Tuning a minibinder against a PRC-barrel domain

The surface this binder covers is a stretch of beta strands and neighboring loops on a PRC-barrel domain-containing protein from Pseudomonadota. Hydrophobic and acidic side chains lie along the strands, with the target's C-terminal tail and a helix arginine nearby. The structures and binding effects described here all come from computation, and none has been measured.

Target sequence: MMTPLQPAEITRALLVGKQVFASRNEAVGSVSDVLGSGKSAVIFVELGGLFCAGGKTIELAATDMRIGREENGAIMLETRLTLHDLEMLPEIKL

Starting minibinder, 86 residues: MSEDFEKIKEEIKEKLKEYKNVEVKEDKDRLYVYDKENGIILMIYLDKNGKVRMISKETSDLDIIAAINDVEGYLFELLKELELKQ

Predicted structure:
């Protein structure tokens, strides 16, 4: 059960490196960077598995995600999109 | 307007040439600005209503803050000039 973060907790310092899940609890990547904070924040996600470096980076609005804490204290982000949907988003080549 | 945004991207890219550690990547509705040591530091974009907006990294690095503020000020002046010509 995930407890939502407060808007004040939606910050680059807290979210970089945290795990991102697609629909159906599928782990798809991690937060690579964040611009802004709170409801206006933009979340950059690097898609890929544990052994994939330099994977595809996509841009998601914080308001389109569920951002919270699991029962074990881990912070995670979840989107309603599927992995396929995420892979179809424009790639940001950094 | 899409033509106005293309002009804005062009002007911002030219401005950013004075910063040697900064790289720029553009897309149709986006301009991403990167610093070699800090990663993405700001993004300029068209929102769904066609308004030009800017969002930036929250940081305590004074050089990055100065660059962000410089770009923000320049963008503001560009937008004022475009509004007056309409």

In the starting model, the binder presents a four-stranded sheet. Its Tyr32, Ile40, Met43 and Ile55 cover a patch formed by target Leu35, Val42 and Phe44, while its Lys25 and Tyr34 meet the tail. Binder Arg30 forms a salt bridge with target Glu59, as binder Lys57 does with target Asp33. Each step mutates the working design, meaning the best binder so far.

Step 1 is Met43→Leu, in the binder's third strand, and the calculation disfavors it. Methionine lies against target Val42 and Glu59, whereas leucine reaches only Val42. Binder Arg30 settles closer to target Glu59, evidently without making up the difference. The likely explanation is that methionine's long, flexible chain spans a space that a shorter, branched one cannot. Met43 stays.

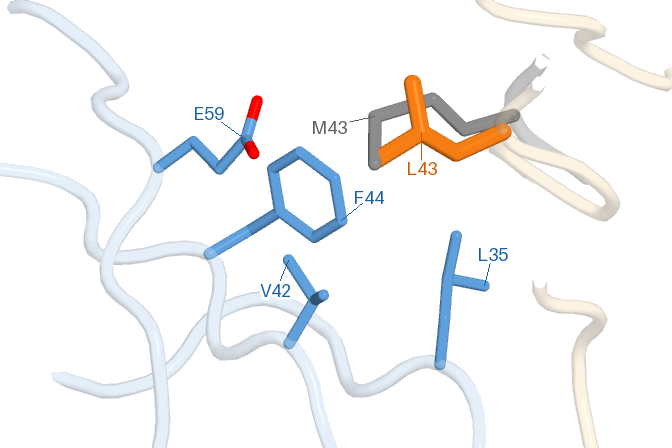
Met43→Leu beside target Leu35, Val42, Phe44 and Glu59, with the old side chain gray, the new one orange and target residues blue. Only one of the repeated predictions is pictured each time, with dashes for its possible hydrogen bonds; the text counts only contacts that most of the models share.

Step 2, Val52→Ile in the fourth strand, is disfavored too. Neither side chain keeps up any contact with the target, and the only gain is elsewhere, between binder Ile40 and target Leu94. The contacts do not explain this result, and valine is retained.

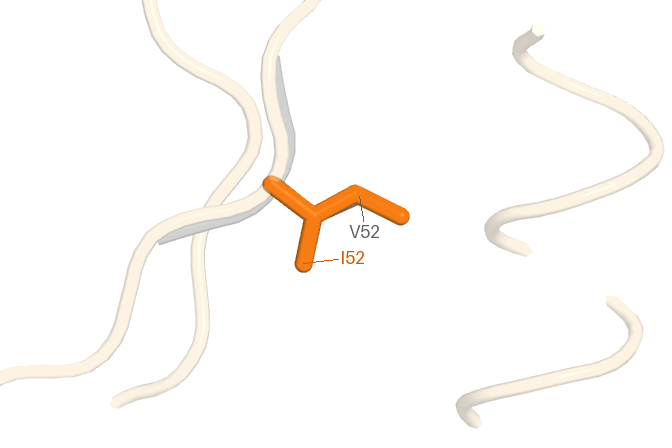
Val52→Ile, with no target residue near enough to be drawn.

Step 3 combines Leu42→Phe in the third strand with Glu58→Leu in a loop, and the pair is disfavored. Position 42 only grazes target Leu35 with either side chain. Position 58 trades a hydrogen bond to target Ser37 for contact with target Gly36, and binder Met43 picks up target Leu35. The lost polar interaction or the added aromatic bulk could be responsible. Neither mutation is kept.

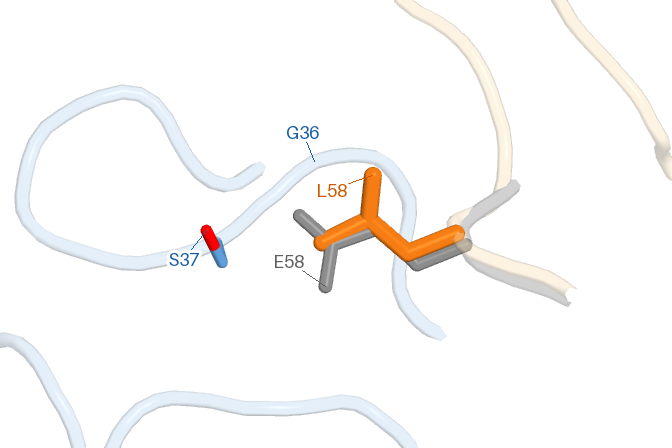
Glu58→Leu next to target Gly36 and Ser37.

In step 4, Ile55→Val in the fourth strand comes with Glu83→Gly near the binder's C-terminus, and the calculation favors the result. Valine covers target Leu35, Gly36 and Val42 just as isoleucine does, so a smaller beta-branched side chain appears sufficient. Position 83 has no lasting target contact before or after. Elsewhere, binder Arg30 comes to rest against target Glu59, and binder Glu58 loses its hydrogen bond to target Ser37. These changes neither clearly explain the gain nor assign it to one mutation. Both enter the working design.

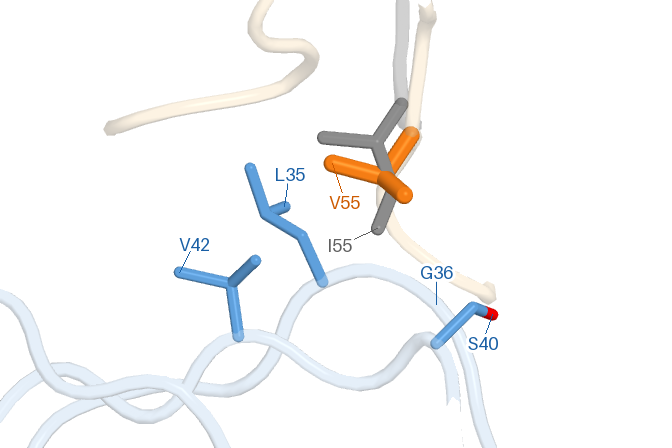
Ile55→Val among target Leu35, Gly36, Ser40 and Val42.

Step 5 introduces Tyr34→Glu in the second strand and Ser56→Thr in the fourth, a combination that is strongly disfavored. Tyrosine lies along target Lys93 and Leu94 and hydrogen bonds to the Lys93 backbone, while glutamate merely brushes Leu94. Threonine preserves the backbone hydrogen bond to target Gly36, although neighboring binder Val55 loses contact with that glycine. A carboxylate is plausibly a poor partner for the tail's leucine, but threonine may share the blame. Both are dropped.

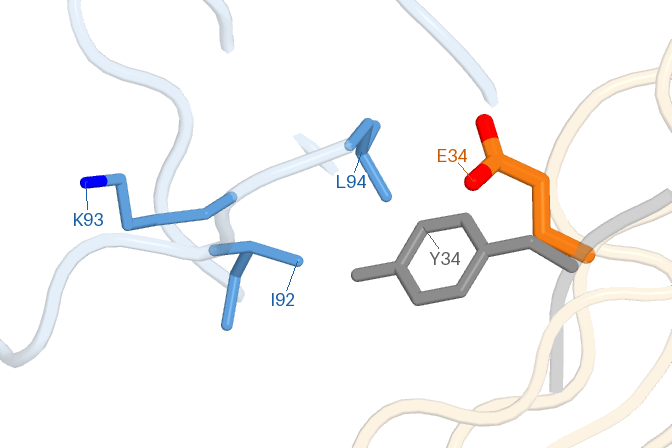
Tyr34→Glu facing target Ile92, Lys93 and Leu94.

Step 6 pairs Asp27→Tyr with Arg30→His, in the first and second strands. The calculation disfavors this heavily. Asp27 makes only glancing contact with target Pro90, but Arg30 both leans on target Glu59 and pairs with its charge. The variant cannot be placed reliably on the target, so its contacts are unknown. Histidine is shorter and mostly neutral, which makes a lost salt bridge a reasonable suspect, though the tyrosine cannot be cleared.

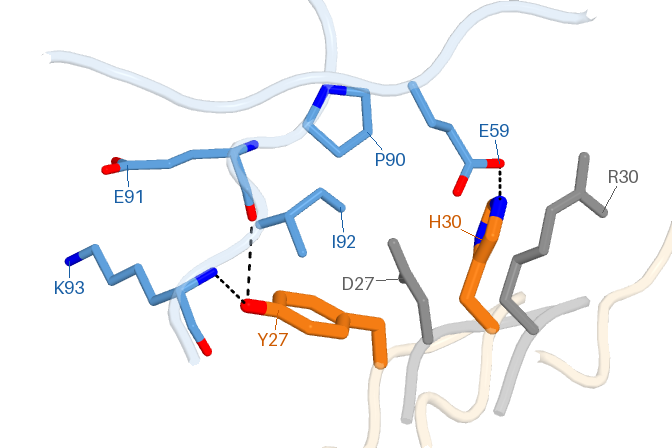
Arg30→His and Asp27→Tyr with target Glu59 and Pro90 through Lys93.

Step 7, Lys25→Gln in the first strand, is favored by the calculation. In the working design, lysine only hydrogen bonds to the backbone of target Glu91. Glutamine keeps that interaction, adds hydrogen bonds to the backbone of target Lys93 and Leu94, and nestles against target Ile92 through Leu94. An amide can both donate and accept hydrogen bonds, which probably suits exposed backbone better than lysine's donor-only tip. Gln25 is carried forward.

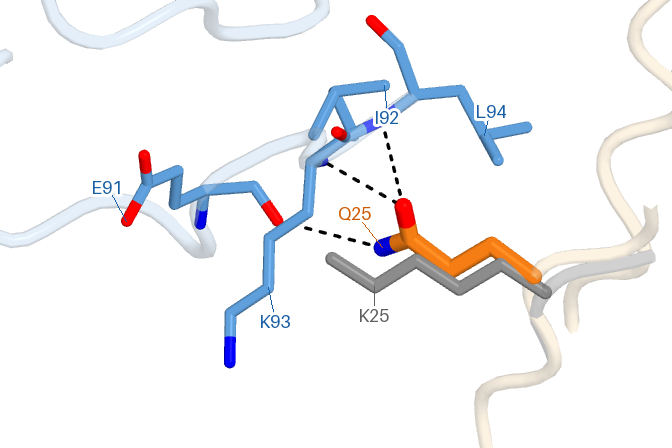
Lys25→Gln alongside target Glu91, Ile92, Lys93 and Leu94.

Step 8 makes Tyr32→Gly in the second strand together with Glu58→Leu, and is disfavored by a wide margin. The tyrosine ring sits against target Phe44 and Ile92, with its hydroxyl bonded to target Glu59. Binder Glu58 again reaches target Ser37 in the working design. No dependable arrangement emerges for the variant. Glycine removes the whole side chain and tends to destabilize strands, so it is a plausible cause, but Glu58→Leu has now appeared in two disfavored pairs.

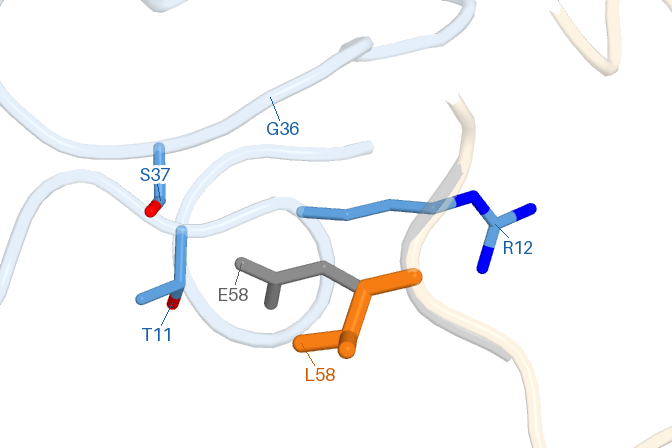
Glu58→Leu, with the variant laid onto the earlier design's pose, near target Thr11, Arg12, Gly36 and Ser37.

With Ile40→Tyr in the third strand and Ser56→Tyr, step 9 is also strongly disfavored. Isoleucine touches target Asp33, Leu35 and Phe44. Its replacement gives up Asp33 and extends to target Ile92 and Leu94, hydrogen bonding to the latter's backbone. Position 56 keeps its backbone bond to target Gly36, but binder Lys57 loses both its salt bridge to target Asp33 and its contact with target Arg12. One or both rings may displace this edge of the interface, at a cost the new tail contacts do not repay.

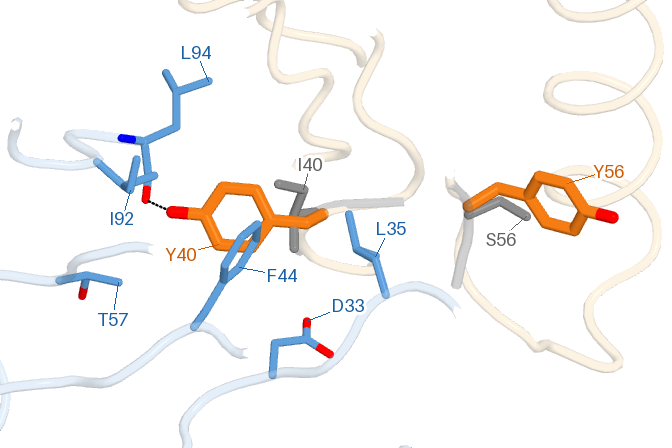
Ile40→Tyr and Ser56→Tyr with target Asp33, Leu35, Phe44, Thr57, Ile92 and Leu94.

Step 10 brings Arg30→Asp and Ser56→Thr, which the calculation sharply disfavors. The working design has the salt bridge from binder Arg30 to target Glu59 and the backbone bond from binder Ser56 to target Gly36, but the variant's placement is too uncertain to follow either. Aspartate would put a negative charge near the target's glutamate, so repulsion is a sensible guess. Thr56 also features in step 5, however, and may carry a penalty of its own.

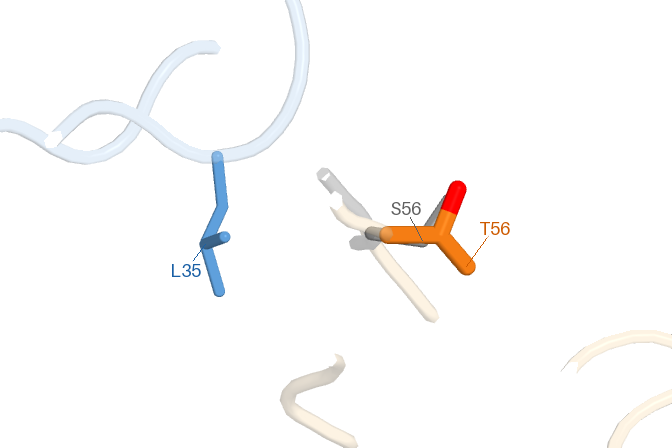
Ser56→Thr beside target Leu35.

Step 11 is Met43→Ser alone, and it is strongly disfavored. Methionine's reach across target Val42 and Glu59 gives way to a small polar side chain, and the model no longer settles on a trustworthy complex. Read alongside step 1, this suggests that both length and hydrophobicity matter. Leucine sacrifices some reach and fares worse than methionine, while serine sacrifices both properties and fares far worse.

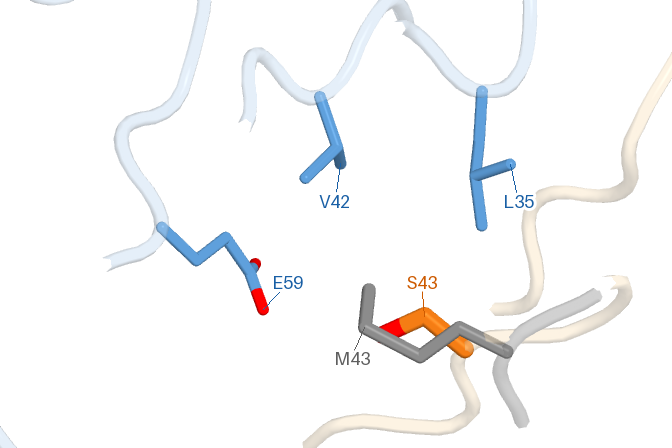
Met43→Ser near target Leu35, Val42 and Glu59.

For step 12, Tyr34→Leu, the calculation is essentially indifferent. Leucine takes over tyrosine's contact with target Leu94, so an aromatic ring seems unnecessary here. Binder Gln25 loses its close fit against target Lys93 and Leu94 and its hydrogen bond to the Leu94 backbone, with little net consequence. The working design keeps Tyr34.

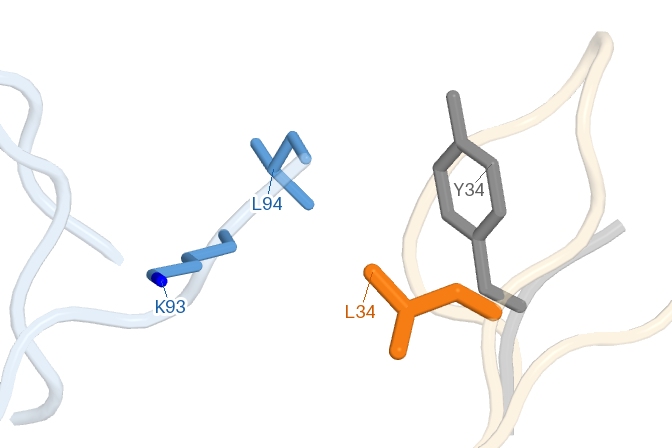
Tyr34→Leu next to target Lys93 and Leu94.

Step 13 joins Tyr32→Leu to Asn38→Val in the third strand, and comes out disfavored. Leucine still meets target Phe44 and Ile92 but cannot hydrogen bond to target Glu59. Position 38 has no persistent target contact in either form. Binder Arg30 gains hydrogen bonds to the backbone of target Pro90 and Glu91, while binder Ile40 loses target Asp33. The missing hydroxyl could account for the decline, although an effect of Val38 is not excluded.

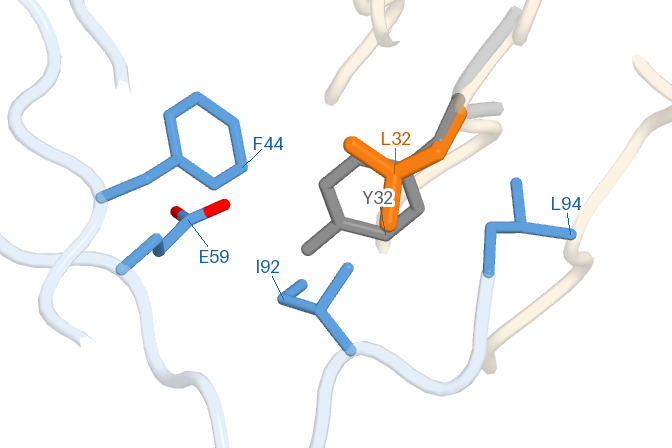
Tyr32→Leu among target Phe44, Glu59, Ile92 and Leu94.

Step 14 makes Tyr32→Arg by itself, and the calculation disfavors it. Arginine forms a salt bridge with target Glu59 and retains target Ile92, but loses target Phe44. The tail contacts also rearrange: binder Tyr34 and Ile40 gain some, while binder Gln25 loses target Ile92 and its bonds to the backbone of target Glu91 and Lys93. Tyrosine probably suits this site because it serves both the aromatic and the acidic neighbor, which none of its replacements is seen to do.

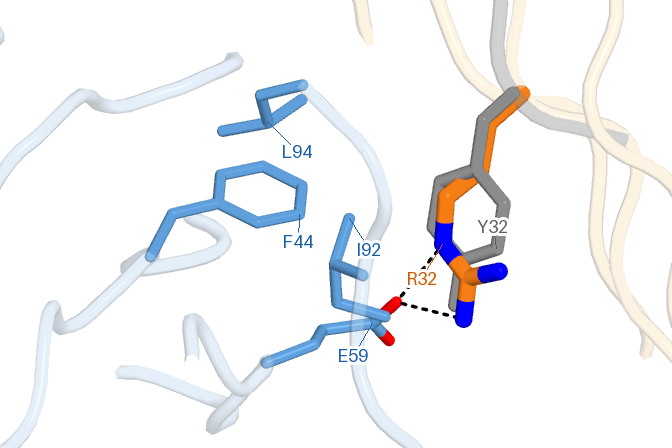
Tyr32→Arg among target Phe44, Glu59, Ile92 and Leu94.

In step 15, Arg30→Ser and Tyr34→Ile are together disfavored. Serine makes no sustained target contact, so the salt bridge to target Glu59 disappears. Isoleucine maintains contact with target Leu94, and binder Gln25 loosens from the tail as it does in step 12. Binder Tyr32 gains contact with target Glu59, and binder Ile40 with target Ile92 and Leu94. Since leucine is tolerated at position 34, losing arginine is the likelier cause, though isoleucine is not tested alone.

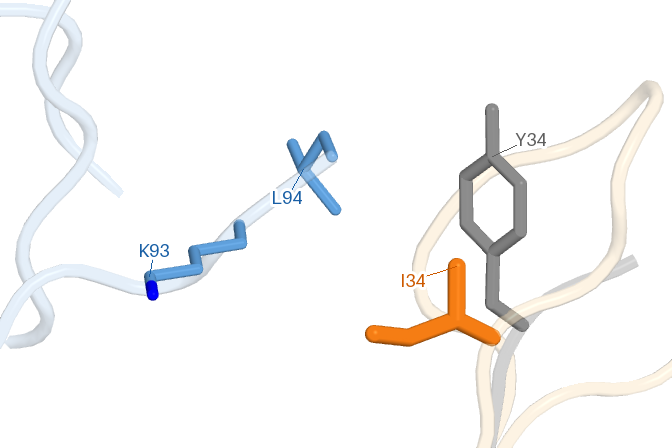
Tyr34→Ile next to target Lys93 and Leu94.

Step 16 combines Tyr34→Leu with Ile40→Pro, and the calculation favors the pair. Where tyrosine meets only target Leu94, leucine now meets target Ile92 as well. Proline preserves isoleucine's contacts with target Asp33, Leu35 and Phe44 and adds Leu94. Binder Tyr32 fits closer to target Glu59, while binder Gln25 gives up part of its hold on the tail. Leu34 alone is neutral in step 12, so the gain appears to need proline, either by itself or in partnership with leucine. Proline often disrupts strands, but here its compact ring may help the target's tail close against the hydrophobic patch. Both mutations join the working design.

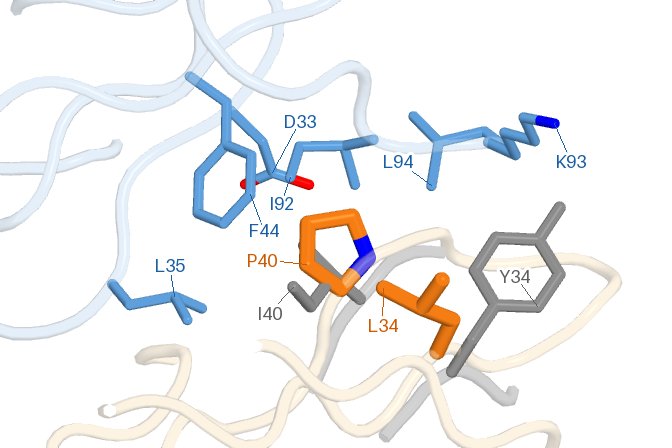
Ile40→Pro and Tyr34→Leu with target Asp33, Leu35, Phe44, Ile92, Lys93 and Leu94.

Step 17 applies Leu34→Tyr and, in the loop after the fourth strand, Lys57→Asn. The variant is strongly disfavored. Tyrosine keeps target Leu94 but loses target Ile92. Lysine bridges to target Asp33 and lies against target Arg12 despite their like charges. Asparagine instead touches target Leu35 and hydrogen bonds to the backbone of target Val34 and Gly36. Binder Gln25 and Asn38 gain contacts with target Lys93 and Arg12 respectively, while binder Val55 loses target Ser40. The missing salt bridge, also absent in step 9, may be the main cost, but tyrosine could also fit poorly beside binder Pro40. Neither mutation is adopted.

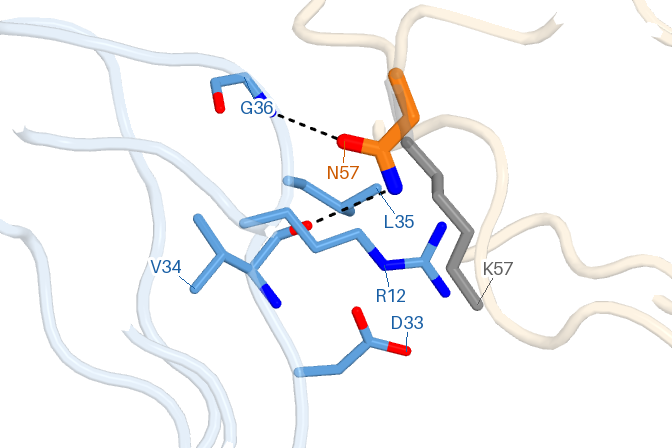
Lys57→Asn near target Arg12, Asp33, Val34, Leu35 and Gly36.

The best design overall is the one from step 16, carrying Lys25→Gln, Tyr34→Leu, Ile40→Pro, Ile55→Val and Glu83→Gly. The calculation strongly favors it over the starting binder, and its interface is predicted with confidence.

Final sequence: MSEDFEKIKEEIKEKLKEYKNVEVQEDKDRLYVLDKENGPILMIYLDKNGKVRMVSKETSDLDIIAAINDVEGYLFELLKELGLKQ

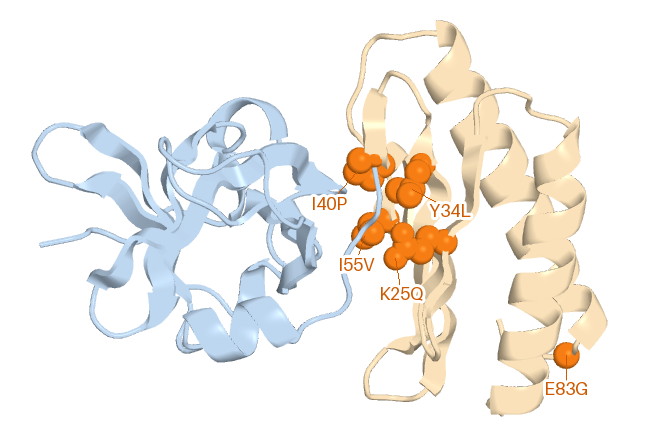
The whole final complex, with the target pale blue, the binder pale orange and side chains that differ from the start as orange spheres.

Against this target, the predictions favor a closely fitted hydrophobic center. That means a long, flexible methionine at binder position 43 over target Val42, and a tyrosine at 32 that joins target Phe44 and Ile92 to Glu59. Compact nonpolar residues complete the surface, with binder Val55 over target Leu35 and Val42, and binder Pro40 and Leu34 together linking the target's strands to its tail.

Around that center, the predictions favor positive side chains opposite the target's acids: binder Arg30 for target Glu59, and binder Lys57 for target Asp33, although the evidence for both comes from paired mutations. Exposed target backbone is met by the amide of binder Gln25 at the tail and by the backbone of binder Ser56 at target Gly36. The changes to avoid are shortening binder Met43, replacing Tyr32 and, less certainly, removing either positive charge, placing an acid at 34 or adding bulk at 40 and 56. Extra contacts alone do not assure better predicted binding when they come at the expense of these interactions.